Scientist: An arginine on a short helical turn stands out in this site, surrounded by the light-chain loops of an antibody Fv. It belongs to the target, a plasmid stabilization protein from Pseudomonadota.

The target sequence is: MTSVELGRGAIDDLDRITDFLMAHDADNAVERKDELLDALRVLTYAPEIGRRAGTGTRELVVGRAARGYVVRYRYVPRADVAVVISIRHQRESR

The starting design is: VH: EVQLVESGGGLVQPGGSLKLSCAASGFTFSNDWMNWVRQAPGKGLEWVARIGLNLGKPDTYYADSVKDRFTISRDDSKNTAYLQMNNLKTEDTAVYYCARLEWDNGNSEIYWGQGTLVTVSS VL: QTVVTQEPSLTVSPGGTVTLTCGSSTGAVTDAHVANWVQQKPGQAPRGLIGSTDHKISGTPARFSGSLLGGKAALTLSGVQPEDEAEYYCLLIHSKRFVFGGGTKLTVL

Predicted starting complex, target first:
Amino acid sequence: MTSVELGRGAIDDLDRITDFLMAHDADNAVERKDELLDALRVLTYAPEIGRRAGTGTRELVVGRAARGYVVRYRYVPRADVAVVISIRHQRESR
Amino acid sequence: EVQLVESGGGLVQPGGSLKLSCAASGFTFSNDWMNWVRQAPGKGLEWVARIGLNLGKPDTYYADSVKDRFTISRDDSKNTAYLQMNNLKTEDTAVYYCARLEWDNGNSEIYWGQGTLVTVSS
Amino acid sequence: QTVVTQEPSLTVSPGGTVTLTCGSSTGAVTDAHVANWVQQKPGQAPRGLIGSTDHKISGTPARFSGSLLGGKAALTLSGVQPEDEAEYYCLLIHSKRFVFGGGTKLTVL
């Protein structure tokens, strides 16, 4: 199975998202974070599922409605890794 | 400024064991590949083992020459990776380097420690 | 099983240009192999120069550049300096493992 690995930017983004959730939806913050990480598991068996976004990168939308996230990643077939570059809310511009 | 400091090398007899440590500073020790790479006297670089995190779970790989004798591990609370070496052989004699692979905007960057010498001799 | 092949040695004059290559026994080297270039001076620890084919690691001198050339990874030094005399290793990532080439000894004369 393909390894799904978070790059520095993605780790920073996840920390930012977690901080936001703790500040605004603390009762559900852990569940929301777990749902986001669980949604990334699809990349372990379908690393090409994200739409191409130019420059060798792909984007995958995860989550529902107001809790949707855009995950930008690079799939490196010979190395057999999917490197997550950034994670943002659907309405964020990056 | 990433710093990687290896320790635990020394002289050991064939069949013996050693545990190497690689302490990291200057970065959050989180979703990086921590590798051990060795260099026998006068020889090239040889990859030994790697530990990374696959969605937060440890993910380990070994060179065939050390599989079942060496175990790589990490303790993220101590910012440290380890290499447990068992049943050592004279061909394991080398300087052992810790090498950290980081993904920066999807690109690999590899940072190296200064190495620790392991000598396996009677 | 995968063998990574580099020139055993190369010589270049100060100020000259030299290109080191890195081939794979499994076929053409592409961006998917995540080629890395590592410098090691005598008696010193290795130092990373290039990752992911052409990505310069912070602190890598501008005279070093990485590329794909003729189905191989390539490291080009333009305007070579005496301090560039070193051994240069290519590293490919294949199936989550590092595979090192044998190294190229670069002599600056």
């Amino acid at each position: 199975m393909t390894s799904v690995e978070l790059g520095r930017g993605a780790i920073d983004d996840l920390d930012r998202i977690t901080d936001f959730l703790m500040a605004h939806d603390a009762d559900n913050a852990v569940e929301r974070k777990d749902e986001l990480l669980d949604a990334l598991r699809v990349l372990t068996y379908a690393p090409e599922i994200g739409r191409r976004a130019g420059t060798g990168t792909r984007e995958l939308v995860v989550g529902r409605a107001a809790r949707g996230y855009v995950v930008r990643y690079r799939y490196v077939p010979r190395a057999d890794v999917a490197v997550v570059i950034s994670i943002r809310h659907q309405r964020e511009s990056r | 400024e990433v710093q990687l400091v290896e320790s635990g090398g020394g002289l050991v007899q064939p069949g013996g064991s050693l545990k190497l440590s690689c302490a990291a500073s200057g970065f959050t020790f989180s979703n990086d590949w921590m590798n051990w790479v060795r260099q026998a006297p006068g020889k090239g670089l040889e990859w030994v083992a790697r530990i990374g995190l696959n969605l937060g779970k440890p993910d380990t790989y070994y060179a065939d020459s050390v599989k079942d004798r060496f175990t790589i591990s990490r303790d993220d609370s101590k910012n440290t990776a380890y290499l447990q070496m068992n049943n050592l052989k004279t061909e394991d004699t080398a300087v052992y380097y810790c090498a950290r692979l980081e993904w920066d905007n999807g690109n690999s960057e590899i940072y190296w420690g200064q190495g620790t010498l392991v000598t396996v001799s009677s | 099983q995968t063998v990574v092949t580099q020139e055993p040695s190369l010589t270049v004059s100060p100020g000259g240009t030299v290109t080191l290559t890195c081939g794979s026994s499994t076929g053409a080297v592409t961006d998917a192999h995540v080629a890395n270039w590592v410098q090691q001076k005598p008696g010193q620890a290795p130092r990373g120069l290039i990752g992911s084919t052409d990505h310069k690691i912070s602190g890598t001198p501008a005279r070093f550049s990485g590329s794909l050339l003729g189905g191989k990874a390539a490291l080009t030094l333009s305007g070579v300096q005496p301090e560039d005399e070193a051994e240069y290793y290519c590293l490919l990532i294949h199936s989550k493992r590092f595979v090192f080439g044998g190294g190229t000894k670069l002599t600056v004369l």

Colleague: The structures and binding effects may look convincing, but all are computed and none is measured. Numbering runs sequentially along each chain and follows no antibody scheme. That arginine is target Arg78. The light chain covers its turn and reaches the target's N-terminus, while the heavy chain lies along the strand around target Glu5.

Scientist: What does light p.Lys96Phe do in CDR-L3?

Colleague: It comes out far behind the starting design in the prediction. The lysine makes a salt bridge with target Asp80, rests against it and Ser3, and hydrogen-bonds to the backbones of target Met1 and Ala79. The variant cannot be placed reliably, but a phenyl ring offers neither charge nor a hydrogen-bond donor, which probably explains the loss. The starting design remains the parent, meaning the best so far.

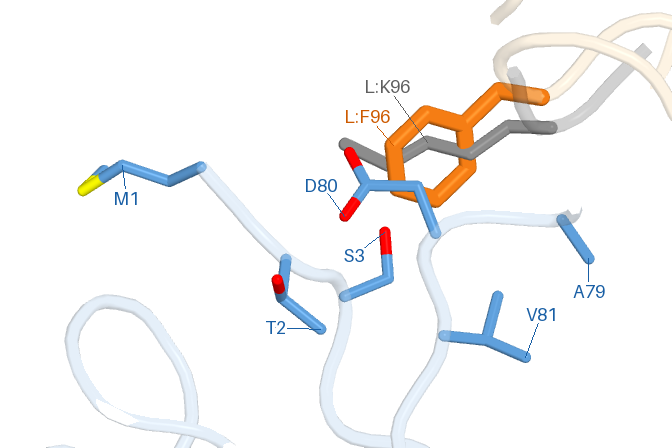
Light p.Lys96Phe is laid onto the parent's pose near target Met1, Ser3, Ala79 and Asp80, with the old side chain gray, the new one orange and target residues blue. Only one of the repeated predictions is pictured each time, with dashes for its possible hydrogen bonds; the text goes by what most predictions agree on, which may be fewer bonds.

Scientist: And light p.His94Asp, in the same loop?

Colleague: In the prediction it falls behind the parent. The histidine only grazes target Arg78, and the aspartate variant has no dependable pose. An acid near an arginine looks attractive, but proximity alone does not guarantee a salt bridge.

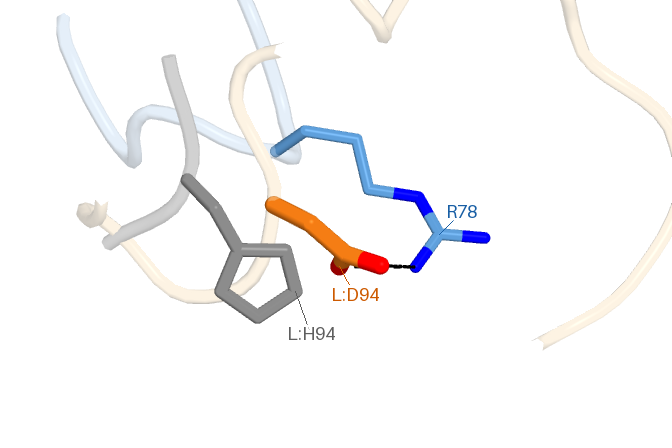
Light p.His94Asp is shown with target Arg78.

Scientist: What about light p.His94Val?

Colleague: That variant comes out ahead in the prediction and becomes the parent. Where histidine grazes target Arg78, valine brushes both Arg78 and Ala79. Elsewhere, heavy Asp59 loses its hydrogen bond to target Ser3, so the contacts do not explain the gain. A compact, beta-branched side chain may help the loop hold its shape.

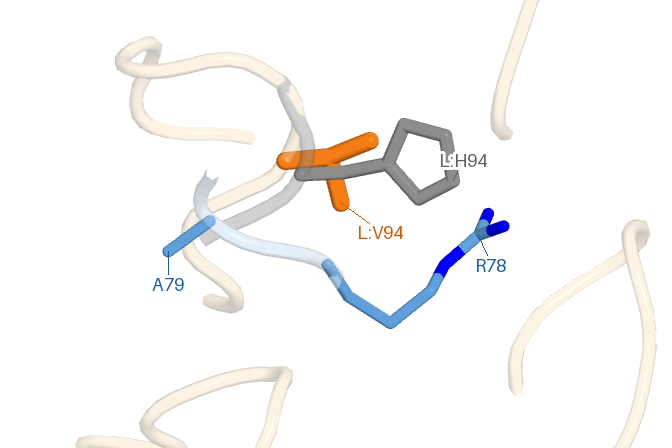
Light p.His94Val is shown with target Arg78 and Ala79.

Scientist: With that valine in place, how does light p.Lys96Phe fare?

Colleague: Again it lands far behind in the prediction. The parent's lysine still pairs with target Asp80 and bonds to the backbone of target Met1, and the phenylalanine variant again has no trustworthy placement. The nearby valine apparently does nothing to relieve the need for those polar contacts.

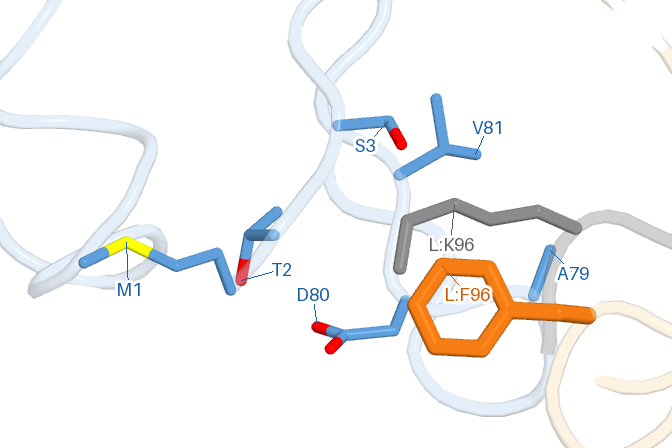
Light p.Lys96Phe appears beside target Met1, Ser3, Ala79 and Asp80.

Scientist: Suppose heavy p.Asn31Phe in CDR-H1 comes together with heavy p.Trp103His in CDR-H3.

Colleague: The prediction puts the pair far behind the parent. Heavy Asn31 lies against target Ile11. Heavy Trp103 covers target Val81 and Val83 and shares a backbone hydrogen bond with target Arg8. The new contacts are too uncertain to describe. A smaller, more polar histidine would plausibly cover the valines less well, but either substitution could be responsible.

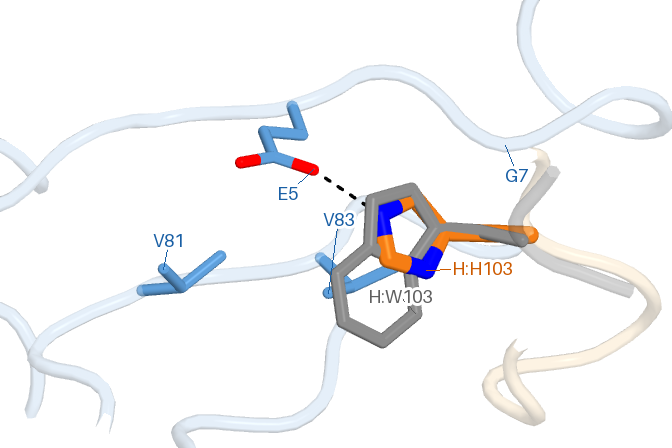
Heavy p.Trp103His is shown with target Glu5, Gly7, Val81 and Val83.

Scientist: How about light p.Ile93His with light p.Lys96His, both in CDR-L3?

Colleague: Together they come out far behind in the prediction. Light His93 touches target Ala79, as the isoleucine does. Light His96 still meets target Asp80, but a hydrogen bond replaces the salt bridge, and the contacts with target Met1, Ser3 and Ala79 disappear. Light Ala32 also loses its backbone bond to target Ala79. Histidine is shorter than lysine and mostly neutral, which could account for this, although the two substitutions are not separated.

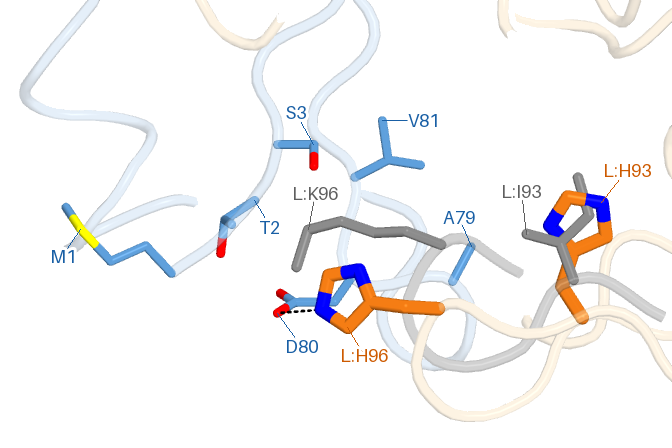
Light p.Lys96His and p.Ile93His appear with target Met1, Ser3, Ala79 and Asp80.

Scientist: What happens with heavy p.Asn54Trp in CDR-H2?

Colleague: It ends up far behind the parent in the prediction. The asparagine fits against target Ser3 and hydrogen-bonds to the backbone of target Val4. No reliable arrangement emerges for tryptophan. A small amide suits an exposed strand backbone, and a bulky indole probably cannot make the same bond in that space.

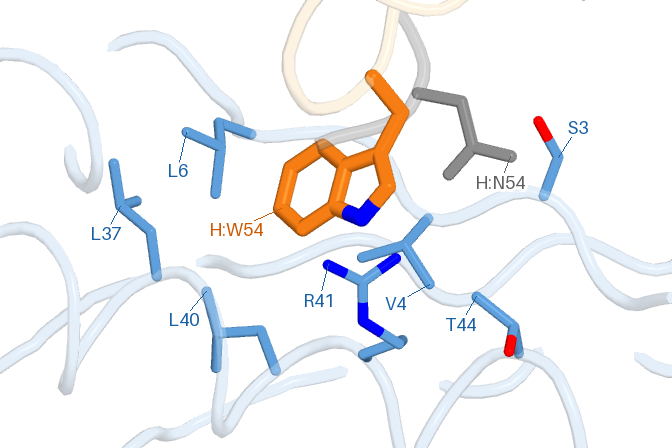
Heavy p.Asn54Trp is shown among target Ser3, Val4, Leu6, Leu40 and Arg41.

Scientist: And heavy p.Asn105Ile in CDR-H3?

Colleague: This one comes out far behind in the prediction too. The asparagine only skims target Ile85, and the variant's pose is uncertain, so the contacts leave the size of the loss unexplained. Asparagine can adopt turn conformations that isoleucine resists, so the cause may lie in the loop's shape.

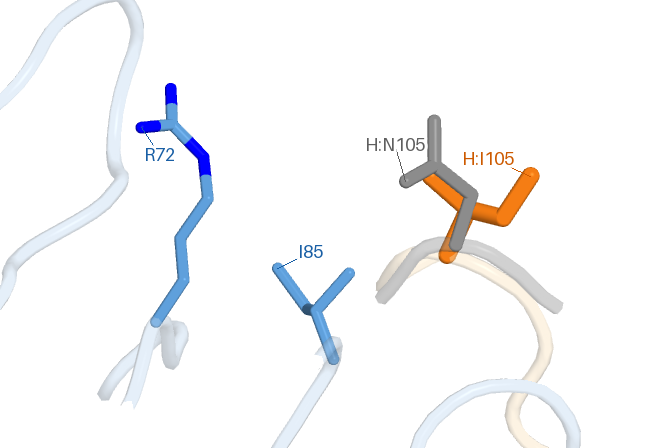
Heavy p.Asn105Ile appears with target Arg72 and Ile85.

Scientist: Where does light p.Ile93Asp stand?

Colleague: Far behind the parent, in the prediction. Isoleucine gives the methyl group of target Ala79 a nonpolar neighbour, whereas the aspartate variant cannot be positioned with confidence. The likely cost is taking a charged group out of water without giving it a partner.

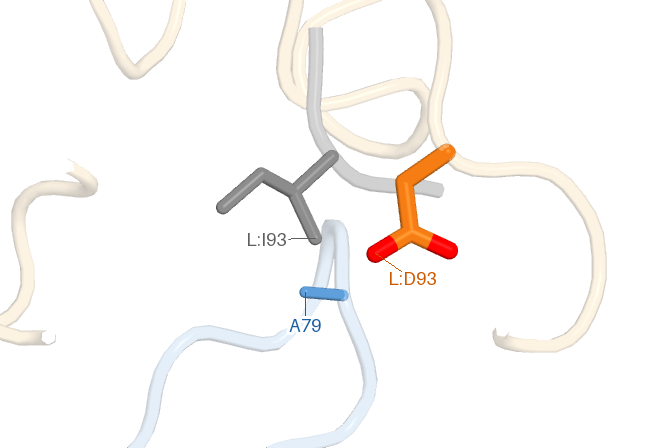
Light p.Ile93Asp is shown with target Ala79.

Scientist: What of heavy p.Arg50Ser in CDR-H2, combined with light p.Ser95Arg in CDR-L3?

Colleague: The combination falls far behind in the prediction. In this parent, heavy Arg50 hardly reaches target Glu5, and light Ser95 bonds to target Arg78 backbone to backbone. The variant yields no dependable pose. It removes a positive charge near a target glutamate and adds one near a target arginine. Either might hurt, and their effects cannot be told apart.

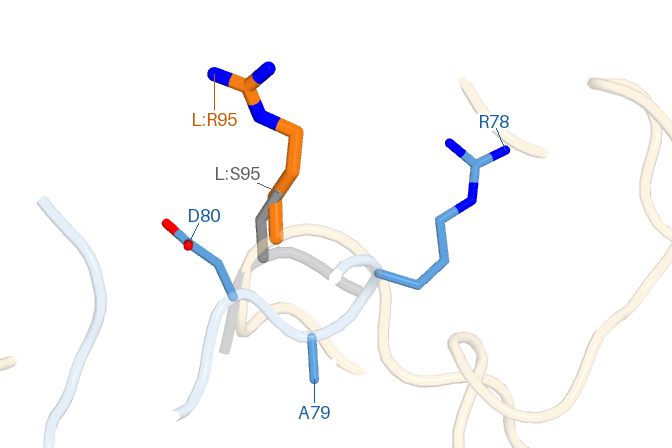
Light p.Ser95Arg appears with target Arg78, Ala79 and Asp80.

Scientist: How does light p.Ala32Gly in CDR-L1 compare?

Colleague: It comes out about level in the prediction, so the parent keeps its alanine. Glycine gives up the packing against target Pro77 and Arg78 but retains the backbone hydrogen bonds with target Arg78 and Ala79. That suggests the main chain matters more here than the methyl group.

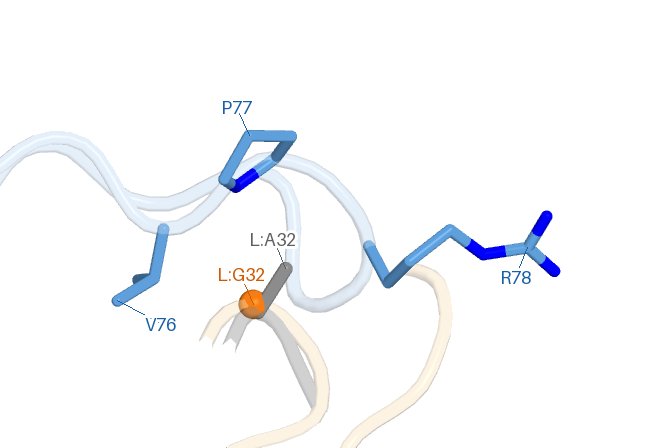
Light p.Ala32Gly is shown with target Val76, Pro77 and Arg78.

Scientist: And light p.Ser95Phe?

Colleague: The prediction places it behind the parent. The backbone bond to target Arg78 survives, the ring adds packing against target Asp80, and heavy Asn31 gains contact with target Leu6. Added contact evidently need not help. Perhaps the ring shields the aspartate from water while offering no polar partner.

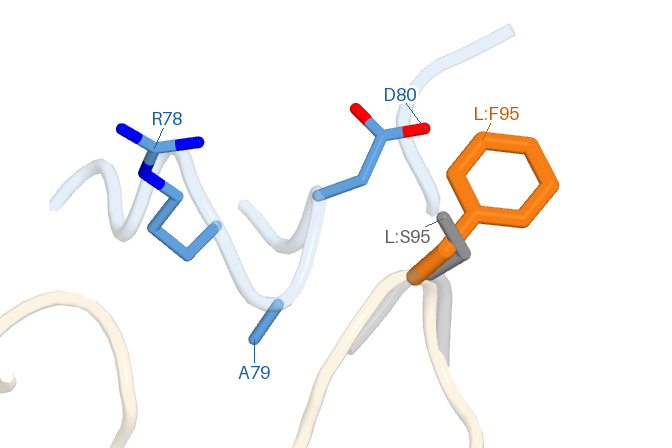
Light p.Ser95Phe appears beside target Arg78, Ala79 and Asp80.

Scientist: What does heavy p.Trp103Val do?

Colleague: It comes out far behind in the prediction. The tryptophan spans target Val81 and Val83 while its backbone bonds to target Arg8, and the valine variant has no reliable placement. This time the position changes alone, so the result suggests that being hydrophobic is not enough. The patch seems to need the reach and broad face of the indole.

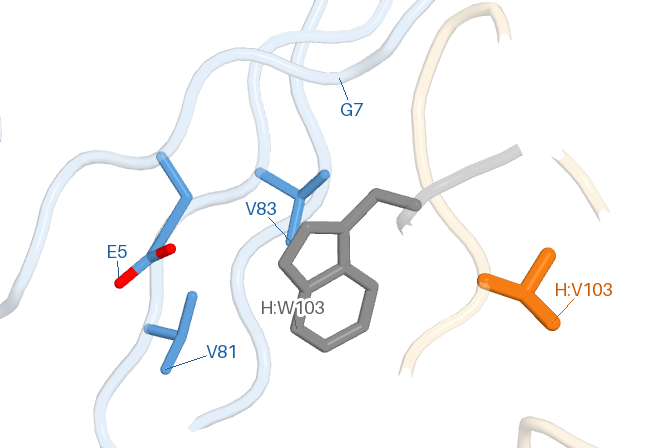
Heavy p.Trp103Val is laid onto the parent's pose near target Glu5, Gly7, Val81 and Val83.

Scientist: How about heavy p.Leu53Val in CDR-H2 with light p.Ser95Asp?

Colleague: That pair comes out ahead in the prediction, and both substitutions pass into the new parent. Heavy Leu53 brushes target Val4 and Glu5, while the valine brushes only Val4. Light Asp95 keeps the serine's backbone bond to target Arg78. Heavy Asn31 shifts from target Ile11 to Leu6, heavy Trp33 leaves target Val81, and heavy Leu55 loses its backbone bond to target Val4. These changes offer no clear explanation. A negative charge near target Arg78 might help, but neither substitution can take the credit alone.

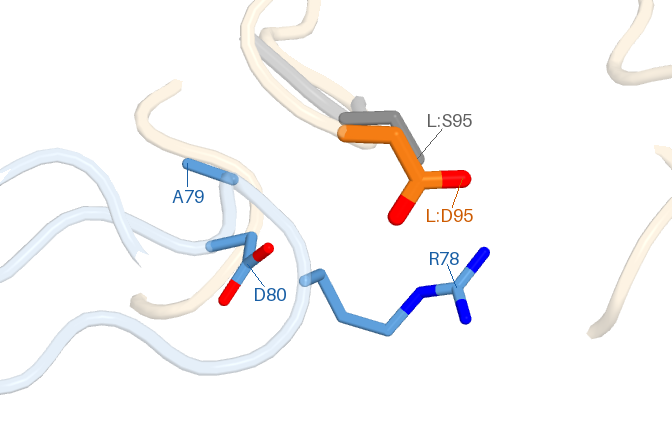
Light p.Ser95Asp is shown with target Arg78, Ala79 and Asp80.

Scientist: What about light p.His33Trp in CDR-L1?

Colleague: In the prediction it moves ahead of the parent, and it is kept. Both rings lie against target Arg78, but the larger indole plausibly gives the arginine a better surface for packing and cation-pi attraction. Light Thr26 gains a backbone hydrogen bond to that arginine, and light Ala32 moves its packing from target Arg78 to Pro77. There are apparent costs: heavy Arg50 loses a salt bridge and heavy Trp103 a hydrogen bond, both with target Glu5, and light Asp95 now sits near the like charge of target Asp80.

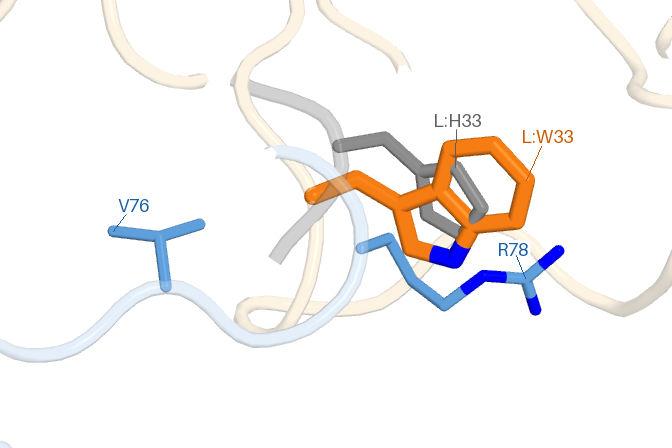
Light p.His33Trp appears with target Val76 and Arg78.

Scientist: Which design is best overall?

Colleague: The one carrying heavy p.Leu53Val with light p.His33Trp, p.His94Val and p.Ser95Asp. It comes out far ahead of the starting design in the prediction, and its interface is modelled with confidence.

Its sequence is: VH: EVQLVESGGGLVQPGGSLKLSCAASGFTFSNDWMNWVRQAPGKGLEWVARIGVNLGKPDTYYADSVKDRFTISRDDSKNTAYLQMNNLKTEDTAVYYCARLEWDNGNSEIYWGQGTLVTVSS VL: QTVVTQEPSLTVSPGGTVTLTCGSSTGAVTDAWVANWVQQKPGQAPRGLIGSTDHKISGTPARFSGSLLGGKAALTLSGVQPEDEAEYYCLLIVDKRFVFGGGTKLTVL

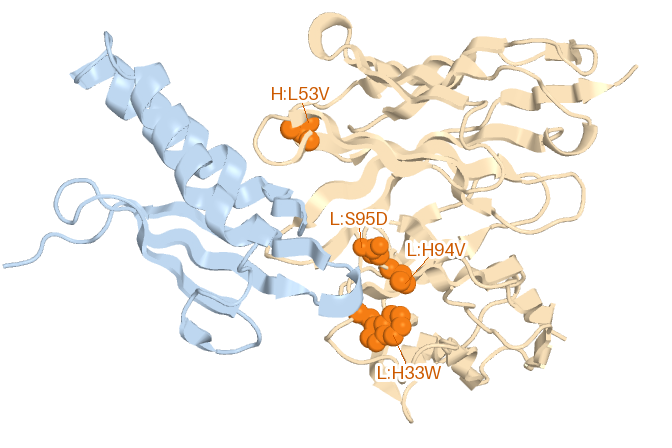
The whole final complex shows the target in pale blue and the binder in pale orange, with side chains that differ from the start as orange spheres.

Scientist: So what does this target want from a binder?

Colleague: On the light chain, the predictions favor a broad aromatic ring at 33 against target Arg78, a nonpolar side chain at 93 against target Ala79, and lysine at 96 to link target Asp80 with the N-terminus. Valine is preferred at light 94. Light 32 and 95 hold the turn through their backbones, with alanine or glycine suiting the former and serine or aspartate accepted at the latter.

On the heavy chain, they favor tryptophan at 103 over target Val81 and Val83, a small amide at 54 along the target backbone, and asparagine at 105. In the final model, heavy Trp33 meets target Glu5, heavy Leu55 rests on target Val4, Leu40 and Arg41, and heavy Glu102, Asp104 and Glu109 pair with target Arg8, though no variant tests these positions.

The predictions argue against aspartate at light 93 or 94, phenylalanine at light 95 or 96, a bulky ring at heavy 54, a small side chain at heavy 103 and isoleucine at heavy 105. They also favor care with loop residues that hardly touch the target, since changing these can move predicted binding in either direction.